# Substitutions in an antibody Fv against a PPOX class F420-dependent oxidoreductase

The target, a TIGR03668 family PPOX class F420-dependent oxidoreductase: MEAWQTQLLEDERSGVLGTIGRNGIPQLVPVCFAFIEGDVAIAIDEKPKRGGKLARVVNMERDPRVTLLIDHYEERWEQLAWLRLECRAVVLNRGREWPTALDALRQRYPRYQEMTLESLPLIRLNLKRVVGWRWQDEQTSDDQV

The starting Fv: VH: EVQLQESGAELMKPGASVKISCKATGYTGTDPATEWIKQRPGHSLEWIGEINTSLDKIYYNEKVKGKVTFTADASSNTAYMQLSSLTSEDSAVYYCARVDDDREYWGQGTTLTVSS VL: DIELTQSPATLSVTPGDSVSLSCRASQSVKKYLHWYQQKSHESPRLLIKYAAFSESGIPSRFSGSGSGTDFTLSINSVETEDFGVYFCQQTGSTTPTFGGGTKLDIK

A model of the two together, with the target as the first chain:
């Protein structure tokens, strides 16, 4: 990953998680995220109303291919950027990785220290591919057209 | 329902190697992390390590580094633990454990006896 | 490694009594502390996870409390099926460890 990509991931406080729905329709939800050893951790921070699993968890268990989009918008368009992380999702319930993921999330988001997350699964995204774009990269040539 | 079936009891000589298996059936989860735990007679439980094939990660307790090797066969849902250079200290019951849908399951245990 | 000290080593009670089992960690494990039951010639069974959350199918008479270094497993109105050895386990460090166990015996 390039330095600007790492910086974007550190600066942006939310991302959009895309999962594959039952009929192939993508489901997009905003998420908080943290890095752990080159992967991404995401907490499940709400309970499903019907007592089952959240749709995003069901989707990831059926098809683990997911994307995480992190972007920066501001009115100075030369500062626009986005990063798409193409990942394989693993739903963590227990094991060596679960405390590490929860600790990373609580370090990054103090609100999570106030929430009861211990009875809920965590999501680890195994990073497979990084796709980035910046306005300034698209504007590095002097076009005469 | 999930069941973990371990390989049968083993009687081994010092210096030999043994491979213990843990086969999961009825598993519905996508995270095939397998924990391995040792219990010597009259002693507590000792964590040996974990193999997680979904994350491509293997963790060993430092106390067993060089003695234990974990492998797995995803097509048969079977995890393996190999112990090498056996001594009497390796005589114990060995358990495997896994989580499926937020519930933890344990194998029946494999008794290993290393006799001089 | 984080050492877990369980007390008492043995606890003799009459069915119907209520009891508390202690687990103390040598350093903070936050809430990453779990309780197991092991009956004679059986595999361990997870009772309480993350200090206070019951595993599926565990009777409500079992409850856990604590955080940091001091943890308690409570059994309200002990039944004859509850006799056995109870272990605590921490997963808050790089190497999970177990306590030495508390044997719950019939008086």

The site centered on target residues 90 to 103, which run from a strand through a loop into a helix. In the starting model, the heavy chain lay against target Val90 and Glu97, and the light chain against Trp98, Pro99, Asp103 and Glu118. Both chains reached target Arg94 and Arg96.

All structures here were predicted, and every change in binding was computed from them rather than measured. Antibody numbering is sequential along each chain.

## Heavy-chain D31P/E50Y/K57R

Heavy-chain Asp31 in CDR-H1 rested on target Val90. In CDR-H2, Glu50 hydrogen-bonded to the backbone of target Arg96, while Lys57 formed a salt bridge with target Glu37 and sat near Arg124.

The variant underperformed badly in silico and was dropped. The model could not place it reliably, so there were no new contacts to interpret and no way to blame a single substitution.

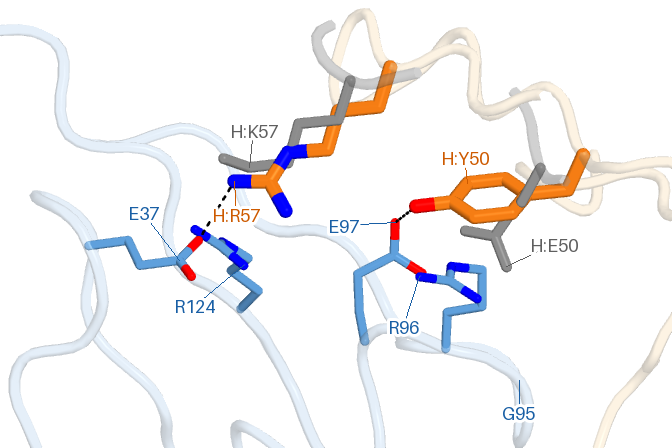
Heavy-chain K57R and E50Y near target Glu37, Arg96, Glu97 and Arg124, with old side chains gray, new ones orange and target residues blue. The close-ups each come from a single predicted structure, whose polar contacts are dashed; the text follows the consensus of the predictions, so the two can differ.

## Light-chain T91E

Light-chain Thr91 in CDR-L3 only grazed target Pro99. With glutamate there, computed binding went up, and the variant became the working design.

Glu91 formed a salt bridge with target Arg94, and light-chain Pro96 came to rest against target Arg96. The gain probably came from giving Arg94, already paired with heavy-chain Glu104, a negatively charged partner on the other chain.

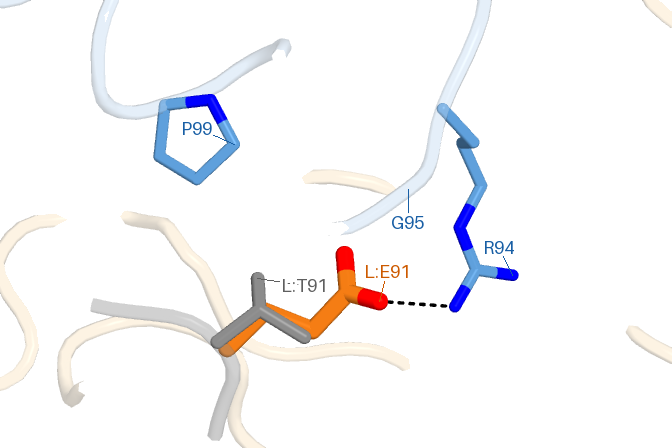
Light-chain T91E with target Arg94, Gly95 and Pro99.

## Light-chain S93A

Light-chain Ser93, also in CDR-L3, made a backbone hydrogen bond to target Arg96. Alanine was predicted to be neutral and was not adopted.

The bond survived, as might be expected for a contact that did not use the serine hydroxyl.

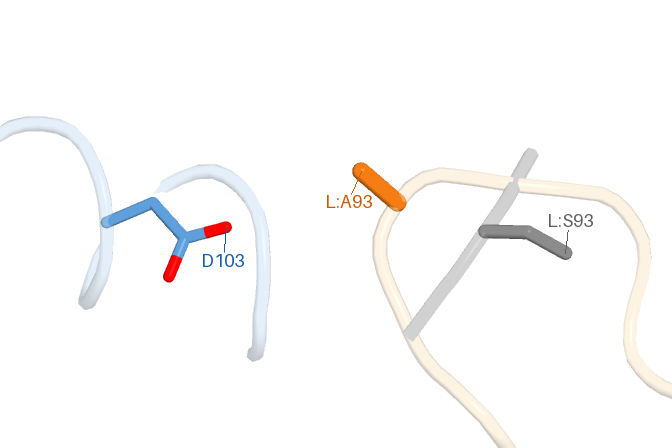
Light-chain S93A near target Asp103, with the old binder overlaid on the new pose.

## Heavy-chain A33L/D102H

Heavy-chain Ala33 in CDR-H1 had no consistent target contact, and Asp102 in CDR-H3 only brushed target Asn93 and Ser119. The pair was predicted to be beneficial, and both entered the working design.

Leu33 packed against target Arg94, while His102 hydrogen-bonded to target Asn93 and leaned on Pro121. Heavy-chain Asp31 also gained a hydrogen bond to that asparagine. Larger side chains may have filled unused space, though their separate contributions were unknown.

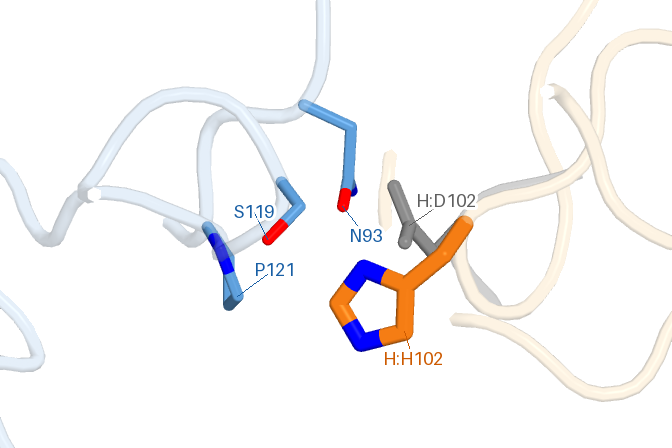
Heavy-chain D102H with target Asn93, Ser119 and Pro121.

## Heavy-chain D31N/P32N/L33S

In CDR-H1, heavy-chain Asp31 now hydrogen-bonded to target Asn93, Pro32 had no stable contact, and Leu33 lay against target Arg94. This variant outperformed the working design in silico and replaced it.

Asn31 packed on target Val90 and Leu92, while neither Asn32 nor Ser33 held a contact. Elsewhere in the heavy chain, Thr30 gained a hydrogen bond to the backbone of target Val91, and Asn52 gained one to target Glu97. Glu50 lost its bond to target Arg96 and ended up near the like-charged Glu97. Removing the proline may have let the loop settle better along the target strand, but the three substitutions were not tested separately.

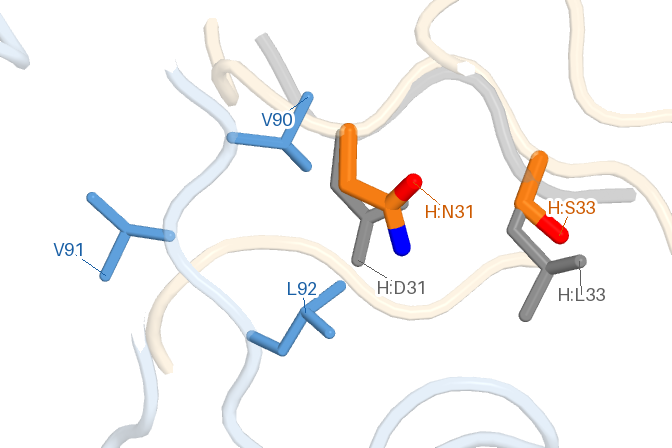
Heavy-chain D31N and L33S near target Val90, Val91 and Leu92, with the old binder overlaid on the new pose.

## Heavy-chain L55S

Heavy-chain Leu55 in CDR-H2 nestled among target Val90, Glu97, Arg124 and Asn126. Serine was predicted to be harmful, so leucine stayed.

Ser55 hydrogen-bonded to target Glu97 but gave up the packing, and heavy-chain Lys57 lost a salt bridge to target Asp39. A small polar group apparently could not replace a side chain that covered the valine and the nonpolar parts of its neighbors.

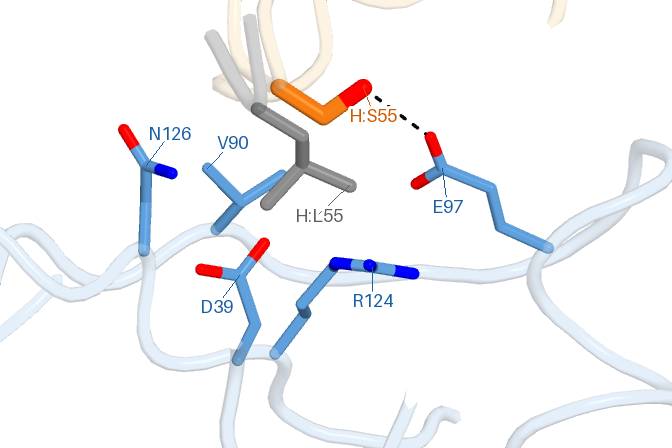
Heavy-chain L55S with target Asp39, Val90, Glu97, Arg124 and Asn126.

## Heavy-chain D100Q and light-chain E91A

Heavy-chain Asp100 in CDR-H3 hardly reached target Asn93. Light-chain Glu91 paired with target Arg94 and packed against Gly95 and Arg96. Computed binding went down, and neither substitution was kept.

Gln100 remained peripheral, while Ala91 only skimmed target Pro99. Heavy-chain Asp56 also lost a salt bridge to target Lys128. Given the earlier T91E result, removing the acid beside Arg94 was the likelier cause, although D100Q could have contributed.

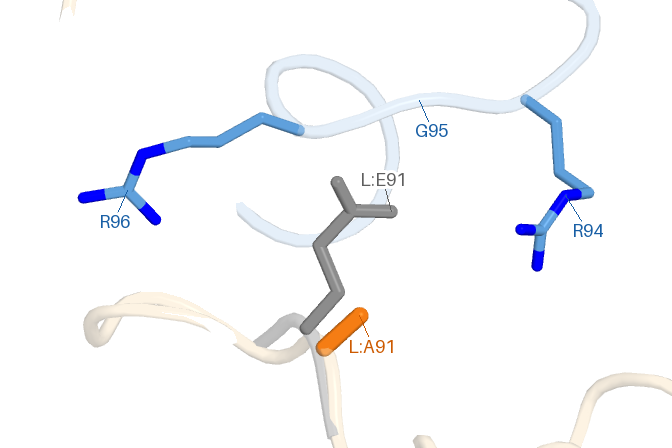
Light-chain E91A with target Arg94, Gly95 and Arg96.

## Heavy-chain Y59W

Heavy-chain Tyr59 in CDR-H2 hydrogen-bonded to target Glu37 and lay against Arg96. The tryptophan variant was less likely to bind, by the model, and was set aside.

Trp59 packed on target Arg96 and Glu97 but made no bond to Glu37. Light-chain His34 also lost its hydrogen bond to target Arg94. Tyrosine probably suited this spot because it offered both a ring for the arginine and a hydroxyl for the carboxylate.

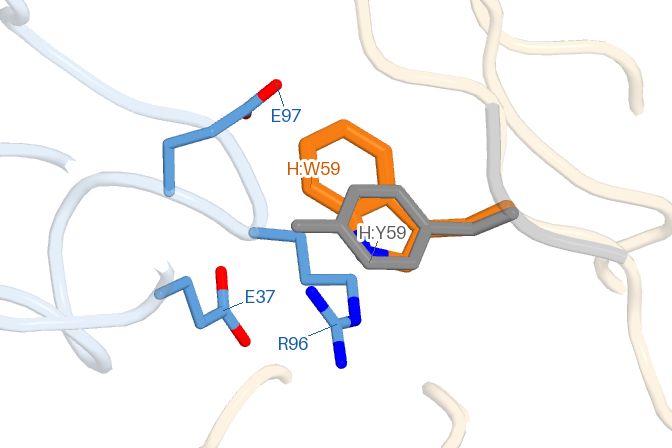
Heavy-chain Y59W with target Glu37, Arg96 and Glu97.

## Light-chain F53Y

Light-chain Phe53 in CDR-L2 covered target Glu118 and Ser119. Tyrosine left computed binding about the same, and the working design kept phenylalanine.

The new ring touched the same residues, and its hydroxyl seemingly added nothing useful.

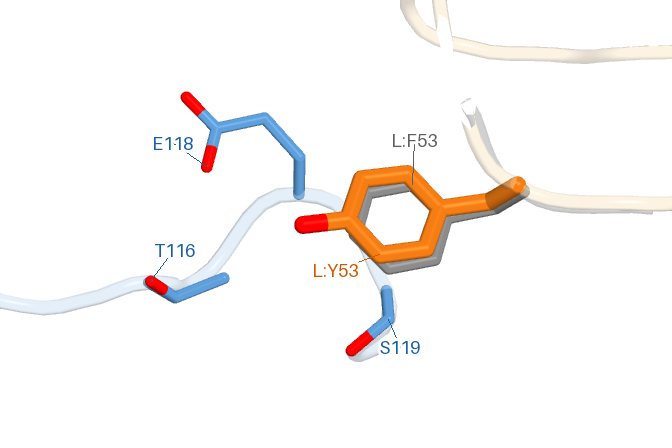
Light-chain F53Y with target Thr116, Glu118 and Ser119.

## Heavy-chain S54D

Heavy-chain Ser54 in CDR-H2 made only glancing contact with target Val90 and Asn126. Aspartate was predicted to be deleterious and was not carried forward.

Asp54 did form a salt bridge with target Arg88. However, heavy-chain Asn31 lost contact with target Leu92, and heavy-chain Asn52 lost its bond to target Glu97. The new pair may not have repaid those shifts or the cost of stripping water from a charge, though the contacts did not settle this.

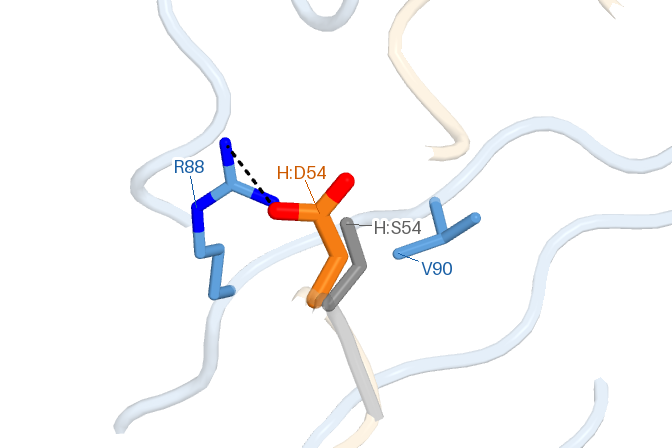
Heavy-chain S54D with target Arg88 and Val90.

## Light-chain Y32S/F53L

Light-chain Tyr32 in CDR-L1 packed against target Trp98, Pro99, Leu102 and Asp103, and hydrogen-bonded to that aspartate. Light-chain Phe53 rested on target Glu118 and Ser119. Computed binding fell sharply, and the variant was discarded.

Leu53 retained its predecessor's contacts, whereas Ser32 managed only a faint touch on target Pro99. That pointed to Y32S as the main cause, since serine is too short to cover this largely hydrophobic helical surface, but neither substitution was tried alone.

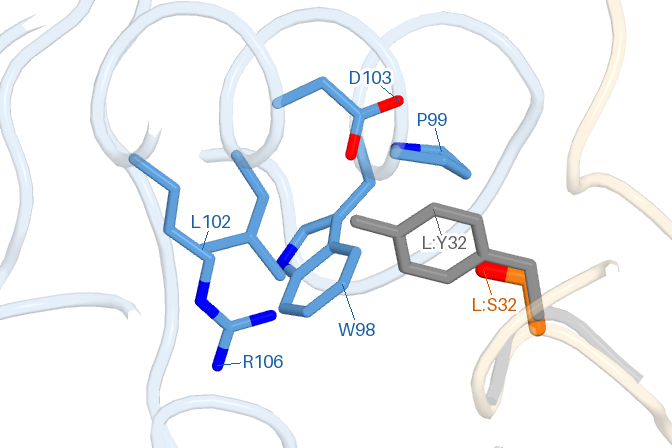
Light-chain Y32S with target Trp98, Pro99, Leu102, Asp103 and Arg106.

## Light-chain G92S

Light-chain Gly92 in CDR-L3 sat just within reach of target Arg96 and Pro99. Serine was predicted to be harmless but no better, so glycine remained.

Ser92 found no lasting partner. Heavy-chain Asn52 again lost its bond to target Glu97, which suggested that this bond mattered little by itself.

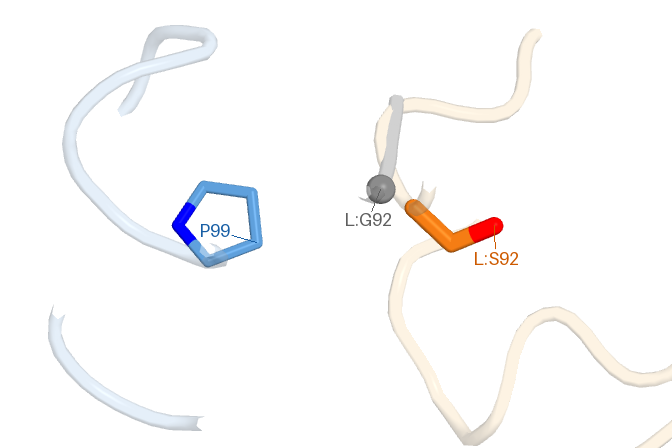
Light-chain G92S near target Pro99.

## Heavy-chain E104D and light-chain S93R

Heavy-chain Glu104 in CDR-H3 formed a salt bridge with target Arg94. Light-chain Ser93 by now only brushed target Arg96, Thr100 and Asp103. The variant performed about as well as the working design in silico and was not taken up.

Asp104 preserved the salt bridge, and heavy-chain Glu35 gained one to the same arginine, while Arg93 stayed marginal. Heavy-chain Lys57 and Tyr59 lost their hydrogen bonds to target Glu37. The shorter acid appeared adequate, although gains and losses may have canceled.

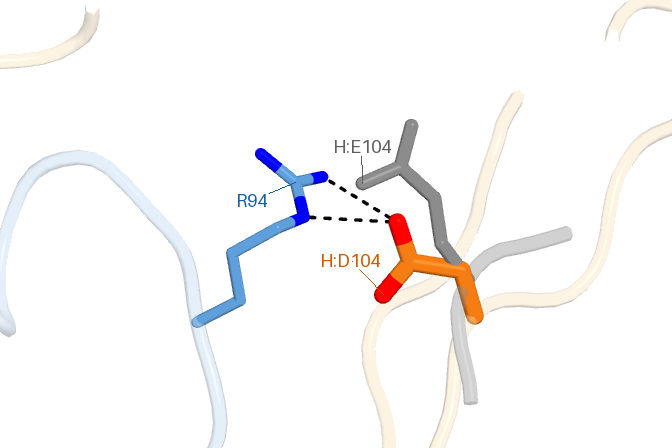
Heavy-chain E104D with target Arg94.

## Heavy-chain L55Y and light-chain Y50M/S93T

Heavy-chain Leu55 packed on target Val90, Glu97, Arg124 and Asn126. Light-chain Tyr50 in CDR-L2 lay against target Arg94, Trp98 and Glu118, and light-chain Ser93 had only slight contact. The combination underperformed in silico, leaving the working design unchanged.

Tyr55 kept the leucine's contacts and added target Leu92, which heavy-chain Asn31 no longer touched. Thr93 made a backbone hydrogen bond to target Arg96 and packed on Pro99 and Thr100. Met50 lost contact with target Arg94, and heavy-chain Asp56 lost its salt bridge to target Lys128. Losing the ring beside Arg94 or crowding position 55 could each have explained the drop.

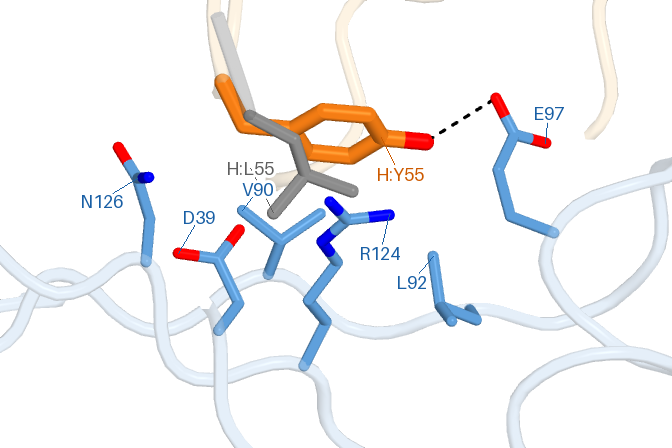
Heavy-chain L55Y with target Asp39, Val90, Leu92, Glu97, Arg124 and Asn126.

## The resulting design

The best design overall: VH: EVQLQESGAELMKPGASVKISCKATGYTGTNNSTEWIKQRPGHSLEWIGEINTSLDKIYYNEKVKGKVTFTADASSNTAYMQLSSLTSEDSAVYYCARVDDHREYWGQGTTLTVSS VL: DIELTQSPATLSVTPGDSVSLSCRASQSVKKYLHWYQQKSHESPRLLIKYAAFSESGIPSRFSGSGSGTDFTLSINSVETEDFGVYFCQQEGSTTPTFGGGTKLDIK

It carried heavy-chain D31N/P32N/A33S/D102H and light-chain T91E. It far outperformed the start in silico, with a confidently predicted interface, although heavy-chain His102 was no longer among its clear contacts.

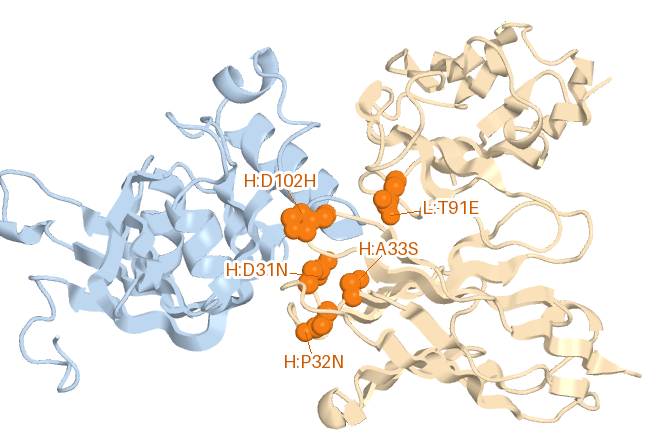
The whole final complex, with the target pale blue, the binder pale orange and side chains that differ from the start as orange spheres.

## What this target wants from a binder

The predictions favored surrounding target Arg94 with acids, at light-chain 91 and heavy-chain 104, alongside light-chain His34, Tyr36 and Tyr50. Glutamate at light-chain 91 was the only gain traced to a single substitution.

They also favored tyrosine at light-chain 32 against the helix from target Trp98 to Asp103, leucine at heavy-chain 55 over target Val90, and tyrosine at heavy-chain 59 between target Glu37 and Arg96. The heavy-chain Asn31/Asn32/Ser33 loop beside the target strand was supported only as a set, and His102 only as part of a pair. Light-chain 53, 92 and 93 tolerated conservative substitutions with no predicted benefit.

The model argued against shrinking the main packing side chains, removing an acid beside target Arg94, or placing tryptophan at heavy-chain 59 or aspartate at heavy-chain 54. A new hydrogen bond or salt bridge did not ensure better computed binding when existing contacts were lost along the way.